User: What surface does this minibinder cover on its target, an MmcQ/YjbR family DNA-binding protein from Bacteroidota?

Target sequence: MEEQYFNEIRKRFCSNATEIEEGKMMSFEAIKYKRKVFAFFTGNKKMVFKLGKEFNPDTQDFDINVFNPYVKRAPFNGWFEVPYSAKEYWPTLTEKSLSLLKSEM

Starting binder: GEEAVRALVKRIEKEGLEVQFFLMDDLVDVLDRRLDRKLEELKSASPSSRRRVKREIRELARQLIIVFRQFGPAFRGKIRALEALIAAVS

Co-folded model of the target and the binder:
């Protein structure tokens, strides 16, 4: 199940470092590093990652799109959603998002 | 109340989209924590306080719905769960 696999990823990352913790983002289950959200799991059963404003989803060979939480508004840049059908990329993208957040601190 | 939450949502909407989203997250966090405390209080509520606690739960659920209604389909499940909660404590 989609949420179960997200939970497995989150537990793995949290077990590897004390600075990584469970949390919430808009009531969705999330992963935090030093209290900042870098990945979370939405009601559309997709993971969302902060990958930065220079990341281009169109050059990837898997299903990844700009995250847009709004209905009739432009998305904010730098966050991307990946469906469960591309779940093989979820762990790698979680690590990539974590690395980005660390580099910004 | 609901009127105060609507006013705050409208003010937040004047910010840039990323700032707006994270300010909404802060608001949701406050409302979620209040709701959780009231749900816990309901478990041990006396007969004399039960109606008041249920009313407060419904009010907080409605405030959360106001926030989640600003967003798209990913949040519809959150709204439906809150509507079910309101019905369950009516």
């Amino acid at each position: 199940m989609e949420e179960q696999y997200f939970n497995e990823i989150r537990k793995r990352f949290c077990s590897n470092a004390t600075e990584i913790e469970e949390g919430k983002m808009m009531s969705f289950e999330a992963i935090k590093y030093k209290r900042k959200v870098f990945a979370f799991f939405t009601g559309n059963k997709k993971m969302v990652f902060k990958l930065g404003k220079e990341f281009n989803p169109d050059t990837q060979d898997f299903d990844i799109n700009v995250f847009n939480p709004y209905v009739k508004r432009a998305p904010f840049n730098g966050w991307f959603e990946v469906p469960y059908s591309a779940k093989e990329y979820w762990p790698t993208l979680t690590e990539k998002s974590l690395s980005l957040l660390k580099s910004e601190m | 109340g609901e009127e105060a939450v609507r006013a705050l949502v409208k003010r937040i909407e004047k910010e840039g989209l990323e700032v707006q989203f994270f300010l909404m997250d802060d608001l949701v966090d406050v409302l979620d924590r209040r709701l959780d405390r009231k749900l816990e209080e309901l478990k041990s509520a006396s007969p004399s306080s039960r109606r008041r606690v249920k009313r407060e739960i419904r009010e907080l659920a409605r405030q959360l719905i106001i926030v989640f209604r600003q967003f798209g389909p990913a949040f519809r499940g959150k709204i439906r769960a809150l509507e079910a909660l309101i019905a369950a404590v009516s």

Advisor: It covers a largely hydrophobic patch of strands and loops. The target's Met25, Met26, Ser27 and Phe28 form one part, and its Phe67, Pro69, Tyr70, Arg73, Phe76 and Trp79 form another. The binder meets them with its second, third and fourth helices and a loop. Every structure and outcome here is a computed prediction, untested by experiment.

User: The first trial puts Leu17Phe in the binder's second helix. What happens?

Advisor: It ranks lower. Leu17 rests against the target's Tyr70, Ala74 and Phe76, and its backbone hydrogen-bonds to Tyr70. Phenylalanine keeps that packing and reaches target Pro75, but loses the hydrogen bond, perhaps because the larger ring displaces the backbone. The starting sequence remains the working design, on which mutations are made until one improves it.

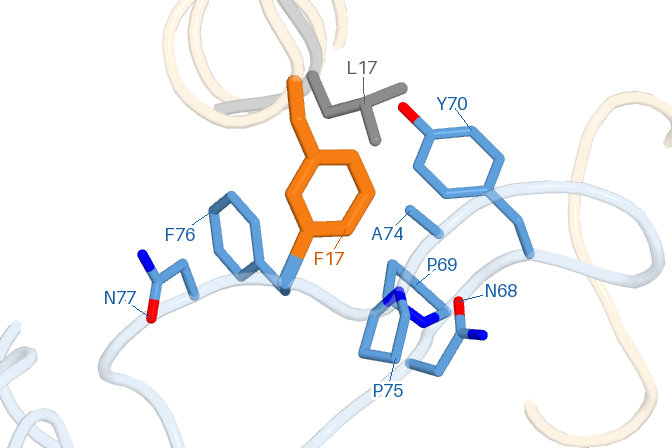
Leu17Phe near target Tyr70, Ala74, Pro75 and Phe76, with the old side chain gray, the new one orange and target residues blue. In every panel, a dashed line is a polar contact in that particular model; some don't hold up in repeat predictions, and the text doesn't count them.

User: What about Asp25Asn, further along that helix?

Advisor: The ranking is about the same, so Asp25 stays. Both side chains lie against target Met25 and Met26 and hydrogen-bond to the Met26 backbone, which suggests the negative charge is dispensable.

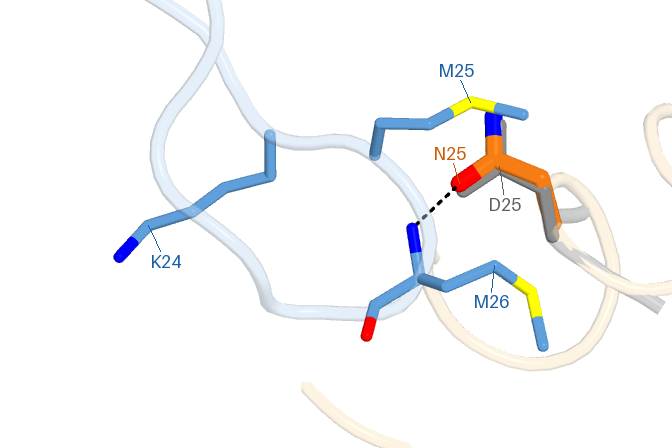
Asp25Asn beside target Lys24, Met25 and Met26.

User: And Phe21Leu with Asp25Lys?

Advisor: That pair is expected to hurt badly. Binder Phe21 normally spans the target's Met25, Met26, Phe67, Pro69 and Phe76. Leucine may fill that space poorly, while lysine brings a long, positive side chain next to the methionines. The variant cannot be placed reliably on the target, and either mutation could be responsible.

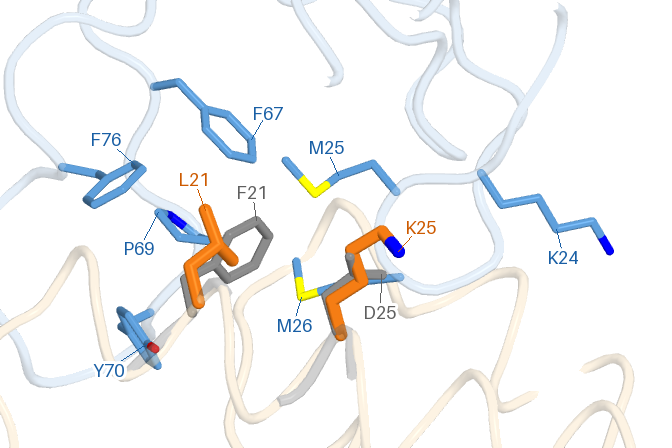
Phe21Leu and Asp25Lys with target Met25, Met26, Phe67, Pro69 and Phe76.

User: How does Val28Ala fare?

Advisor: It is much less likely to bind, by the model. Val28, in the binder's second helix, presses against target Met26, whereas alanine only grazes Met26 and Ser27. Further away, binder Leu17 loses contact with target Phe76, and binder Glu18 loses its hydrogen bond to target Trp79. Removing two methyl groups seems to unsettle the way the helix sits.

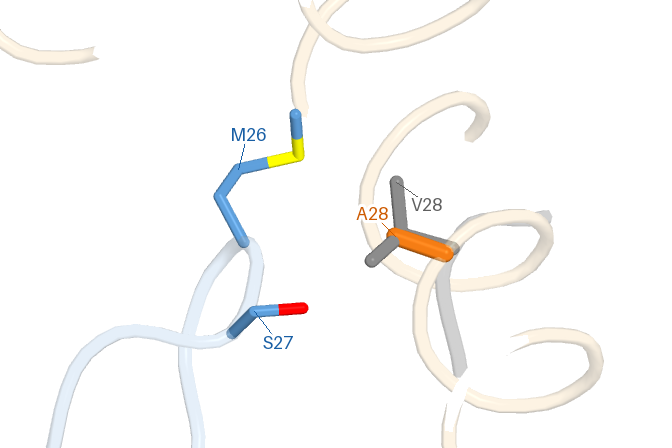
Val28Ala next to target Met26 and Ser27.

User: What if Leu17Phe is combined with Val28Tyr?

Advisor: The design ranks far lower, and no dependable bound arrangement emerges. Leu17Phe alone does less harm, so the tyrosine probably adds to the damage. Its ring may be too large for the space valine occupies against target Met26.

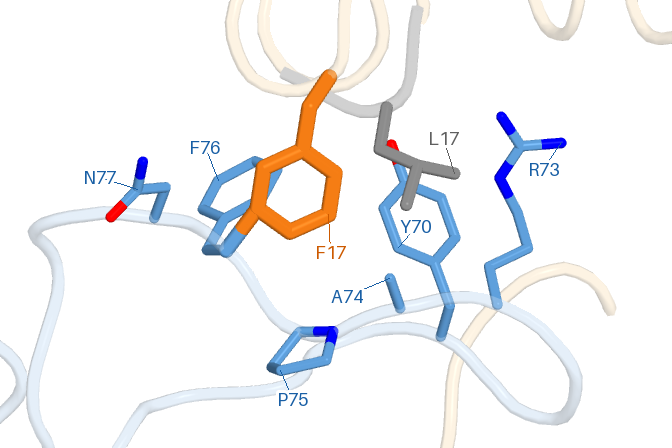
Leu17Phe, one mutation of the pair, near target Tyr70, Arg73 and Phe76.

User: What do Phe68Tyr and Phe71Trp do together?

Advisor: They are expected to give a much weaker binder. Phe68, in the binder's third helix, touches target Met26, and Phe71, in the following loop, touches target Met26, Pro69 and Tyr70. An added hydroxyl and a larger ring might disrupt this nonpolar cluster, but the variant's placement is too uncertain to show new contacts or separate the effects.

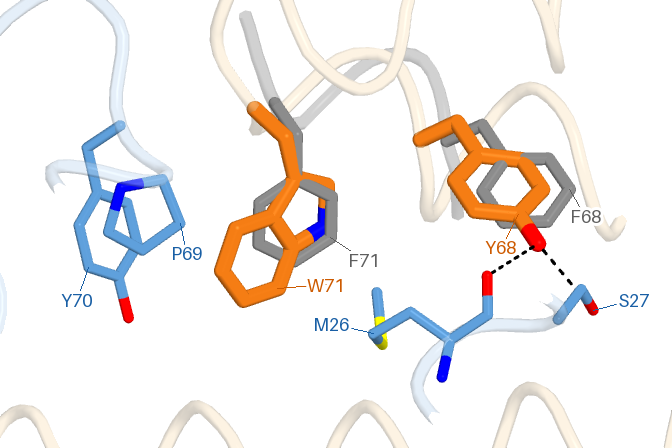
Phe68Tyr and Phe71Trp with target Met26, Ser27, Pro69 and Tyr70.

User: How about Leu17Ser?

Advisor: It ranks higher and becomes the working design. Serine keeps the backbone hydrogen bond to target Tyr70 and the contact with Phe76, and adds a hydrogen bond to the backbone of target Ala74. Target Arg73 now bonds to the backbones of binder Glu13 and Glu15 and lies against binder Gln20. A small polar residue seems to let this target loop settle closer.

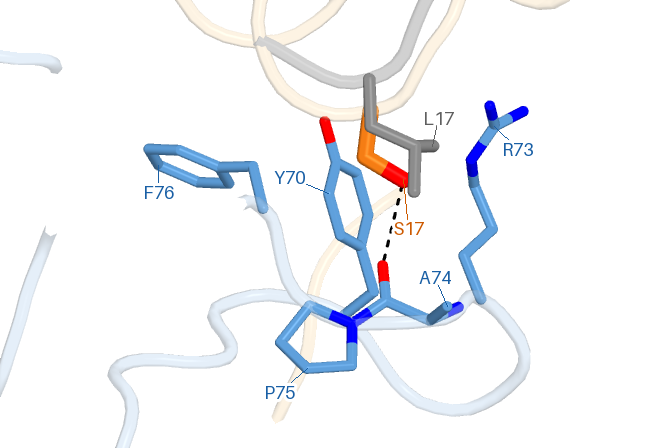
Leu17Ser among target Tyr70, Arg73, Ala74 and Phe76.

User: What does Lys78Asp do in the binder's fourth helix?

Advisor: It is expected to hurt a great deal. Lysine stretches along target Ser27 and Phe28 and hydrogen-bonds to the Ser27 backbone. Aspartate still bonds to Ser27 but loses the packing, and binder Asp32 loses its own bond to that serine. Binder Ala74 gains contact with target Phe28, evidently too little to compensate. Lysine's length, its charge or both may matter.

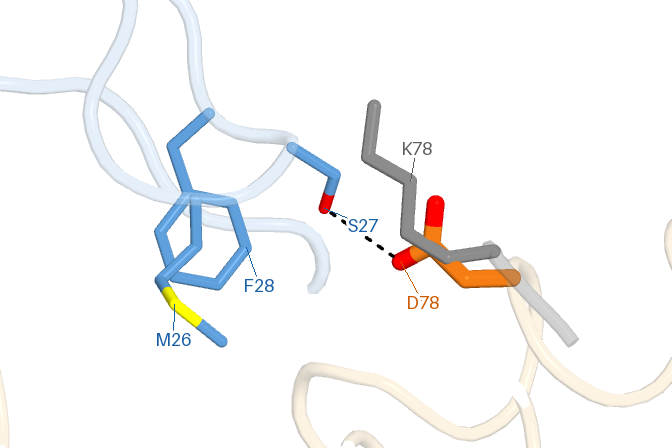
Lys78Asp beside target Met26, Ser27 and Phe28.

User: And Glu13Ser with Gln20Met?

Advisor: This design is more likely to bind, by the model, and both mutations carry forward. Ser13, in the binder's first helix, retains the backbone bond to target Arg73. Binder Met20 gives up glutamine's hydrogen bond to Arg73 but still lies against it and Tyr70, and binder Ser17 now packs against Tyr70 too. Methionine may suit the aromatic ring and arginine's hydrocarbon stem, though neither mutation is tested alone.

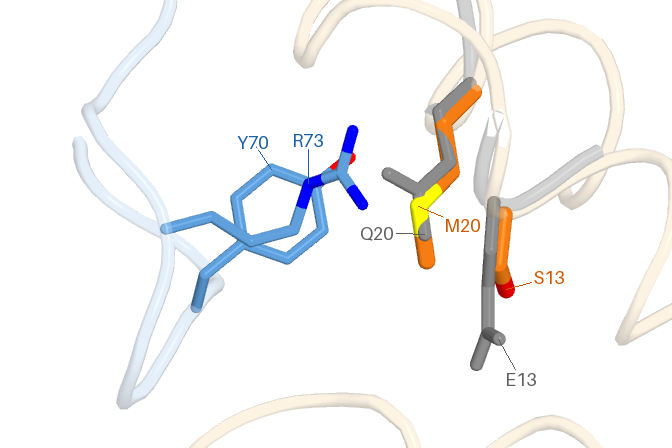
Glu13Ser and Gln20Met with target Tyr70 and Arg73.

User: What comes of Glu18Ile plus Phe68Trp?

Advisor: It ranks far below the working design. The new side chains keep their predecessors' target partners, Phe76 and Met26 respectively, but their neighbors shift. Binder Phe21 trades target Phe67 for Tyr70, binder Phe75 trades target Met26 for Pro69, and binder Ser17 leaves target Phe76. The hydrophobic center may fit less well, through either mutation.

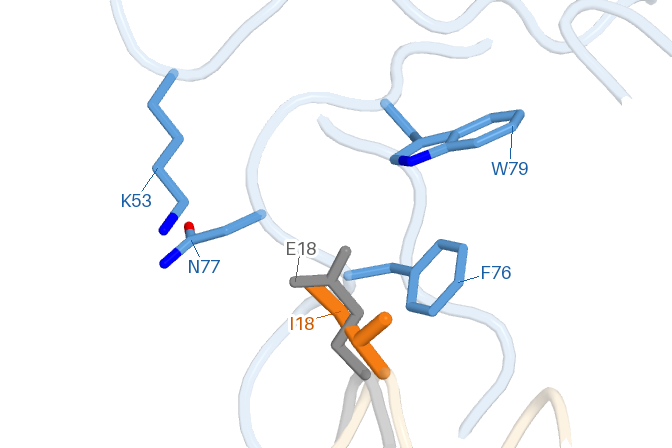
Glu18Ile, one mutation of the pair, near target Lys53, Phe76 and Trp79.

User: And Glu18Met with Met20Ile?

Advisor: The result is expected to be a far weaker binder. Binder Met18 still meets target Phe76, and Ile20 still meets target Tyr70 and Arg73. However, binder Glu15 loses its backbone bond to Arg73, and Ser17 loses its packing against Tyr70 and Phe76, although binder Phe22 gains contact with Phe76. The lost charge at 18 or the branching at 20 could be the cause.

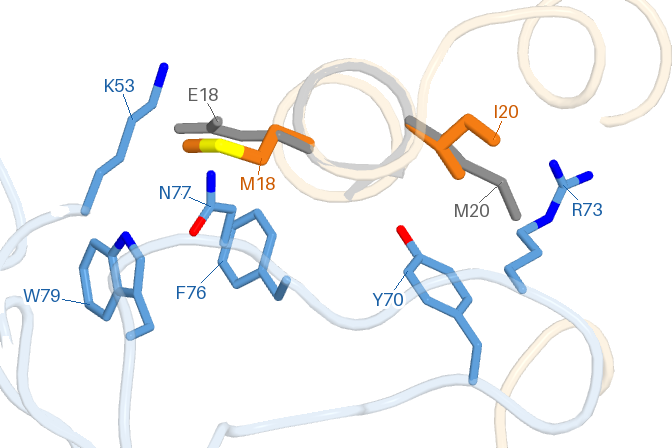
Glu18Met and Met20Ile with target Lys53, Tyr70, Arg73 and Phe76.

User: What does Asp32Ser do?

Advisor: It leaves the ranking essentially unchanged and is not kept. Asp32, in the binder's second helix, hydrogen-bonds to target Ser27, which the shorter serine hardly reaches. That bond appears to contribute little.

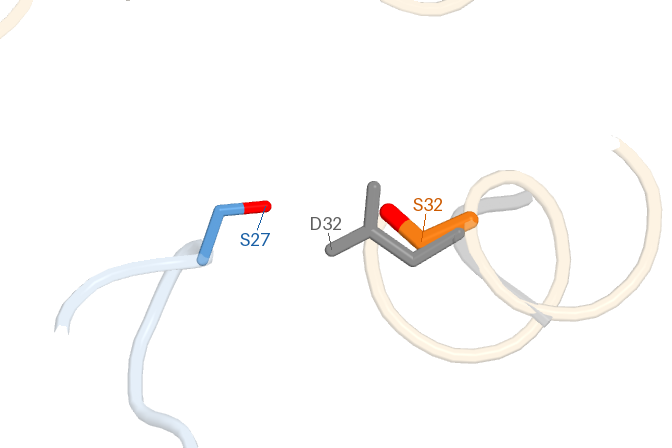
Asp32Ser opposite target Ser27.

User: How do Asp25Asn and Ala74Ile fare?

Advisor: They are expected to help, and both join the working design. Binder Ala74 only skims target Phe28, Thr42, Gly43 and Asn44, whereas isoleucine nestles against Phe28, Thr42, Asn44, Phe67 and Pro69. Binder Asn25 keeps aspartate's contacts. Elsewhere, binder Glu18 gains a salt bridge to target Lys53, and binder Phe22 reaches target Phe76. Since Asp25Asn alone is neutral in the starting design, isoleucine filling this hollow is the likelier source of the gain.

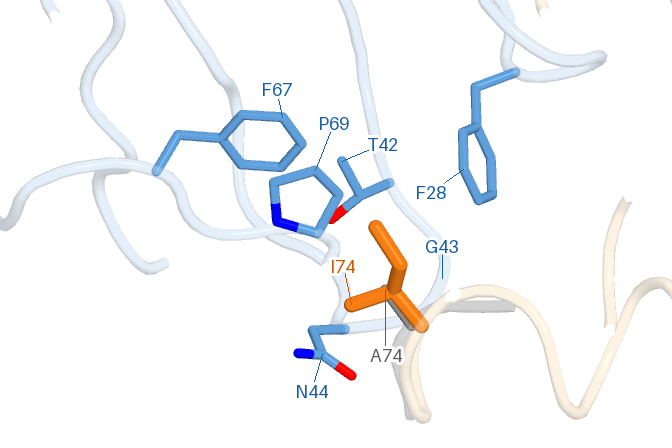
Ala74Ile among target Phe28, Thr42, Asn44, Phe67 and Pro69.

User: What about Val28Thr with Ile74Val?

Advisor: The pair ranks about level, so the working design stands. Threonine, shaped much like valine, maintains the contact with target Met26. Binder Val74 holds on to target Phe28, Thr42 and Asn44 but not Phe67 or Pro69, suggesting that isoleucine's extra reach is optional.

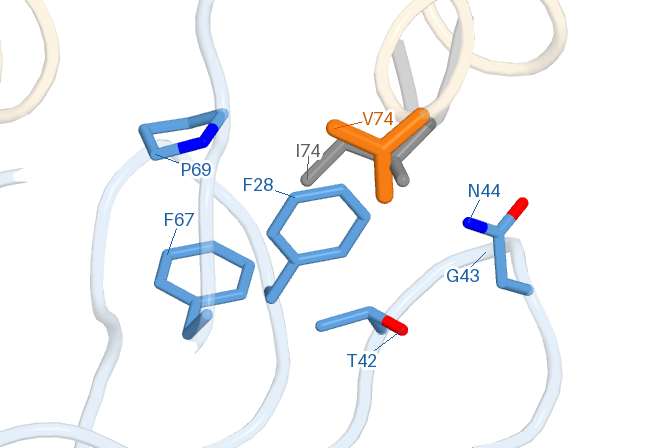
Ile74Val with target Phe28, Thr42, Asn44, Phe67 and Pro69.

User: And Phe68Trp with Gly72Arg?

Advisor: That variant is far less likely to bind, by the model. Binder Trp68 touches target Ser27 as well as Met26. In the binder's loop, Arg72 keeps glycine's backbone bond to target Pro69, bonds to the target's Asn68 backbone and lies along Pro69, Tyr70 and Val71. Meanwhile, binder Glu18 swaps its salt bridge for a hydrogen bond to target Trp79, and binder Phe22 and Ile74 lose target Phe76 and Phe28 respectively. The added bulk may buy local contacts at the expense of the overall fit.

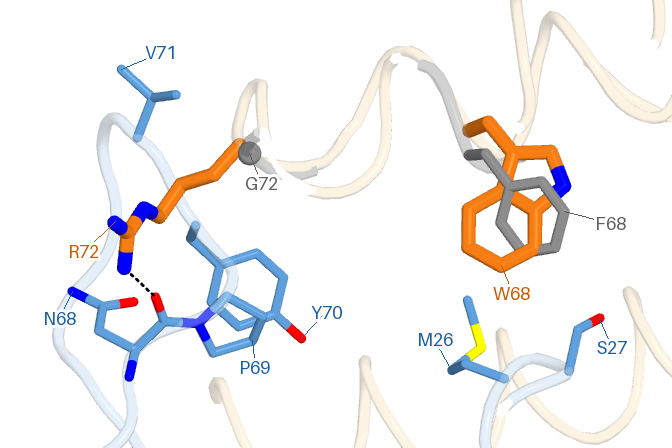
Phe68Trp and Gly72Arg near target Met26, Ser27, Asn68, Pro69 and Val71.

User: What happens with Ser17Val and Phe75Lys?

Advisor: They are expected to hurt severely, leaving no trustworthy model of the complex. Valine lacks the hydroxyl that bonds to target Ala74, and lysine puts a charge where binder Phe75 covers target Met26 and Phe28. Either could explain the drop.

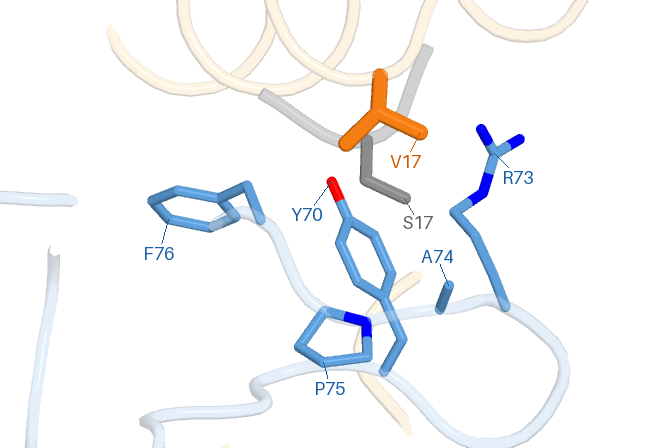
Ser17Val laid onto the working design's pose, with target Tyr70, Arg73, Ala74 and Phe76.

User: And Glu15Ala with Asp32Glu?

Advisor: They are expected to make little difference, and neither is kept. Binder residue 15, in a loop, bonds to target Arg73 through its backbone, which alanine can also do. Binder Glu32 keeps the hydrogen bond to target Ser27 and adds packing there, and binder Lys78 gains a bond to that serine, with no evident benefit.

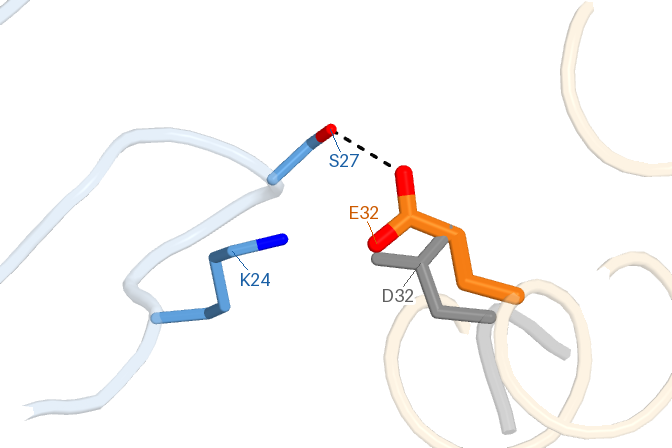
Asp32Glu beside target Lys24 and Ser27.

User: Which design is best overall?

Advisor: The one carrying Glu13Ser, Leu17Ser, Gln20Met, Asp25Asn and Ala74Ile. It ranks far higher than the start, and its interface is predicted with confidence.

Final sequence: GEEAVRALVKRISKEGSEVMFFLMNDLVDVLDRRLDRKLEELKSASPSSRRRVKREIRELARQLIIVFRQFGPIFRGKIRALEALIAAVS

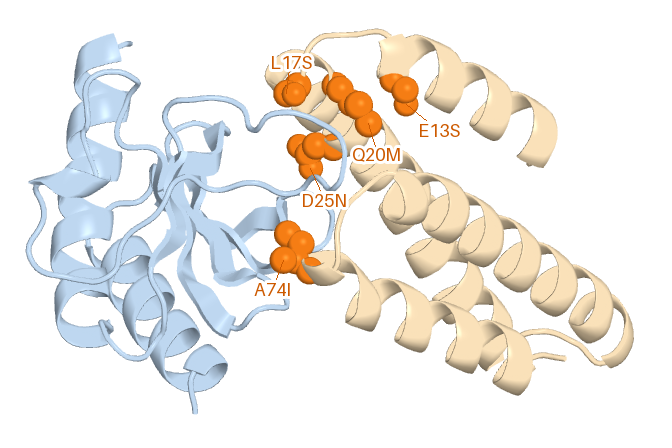
The final complex, with the target pale blue, the binder pale orange and the side chains that differ from the start as orange spheres.

User: So what does this target want from a binder?

Advisor: The predictions favor a hydrophobic collar around target Met26, formed by binder Phe21, Met24, Val28, Phe68, Phe71 and Phe75, with binder Phe22 covering target Met25, Phe76 and Trp79. Binder position 28 seems to need a side chain of valine's size, and position 74 a branched nonpolar one that reaches target Phe28. Lysine is strongly preferred to aspartate at 78.

Against the target loop from Tyr70 to Phe76, they favor a small hydrogen-bonding serine at binder position 17, along with the pairing of Ser13 and Met20. Binder position 25 accepts aspartate or asparagine, and positions 15 and 32 appear tolerant.

They disfavor phenylalanine at 17 and alanine, and probably tyrosine, at 28. Larger residues at 68, 71 or 72, leucine at 21, isoleucine at 20, lysine at 25 or 75, and nonpolar replacements for Glu18 also look risky, though that evidence comes only from paired mutations.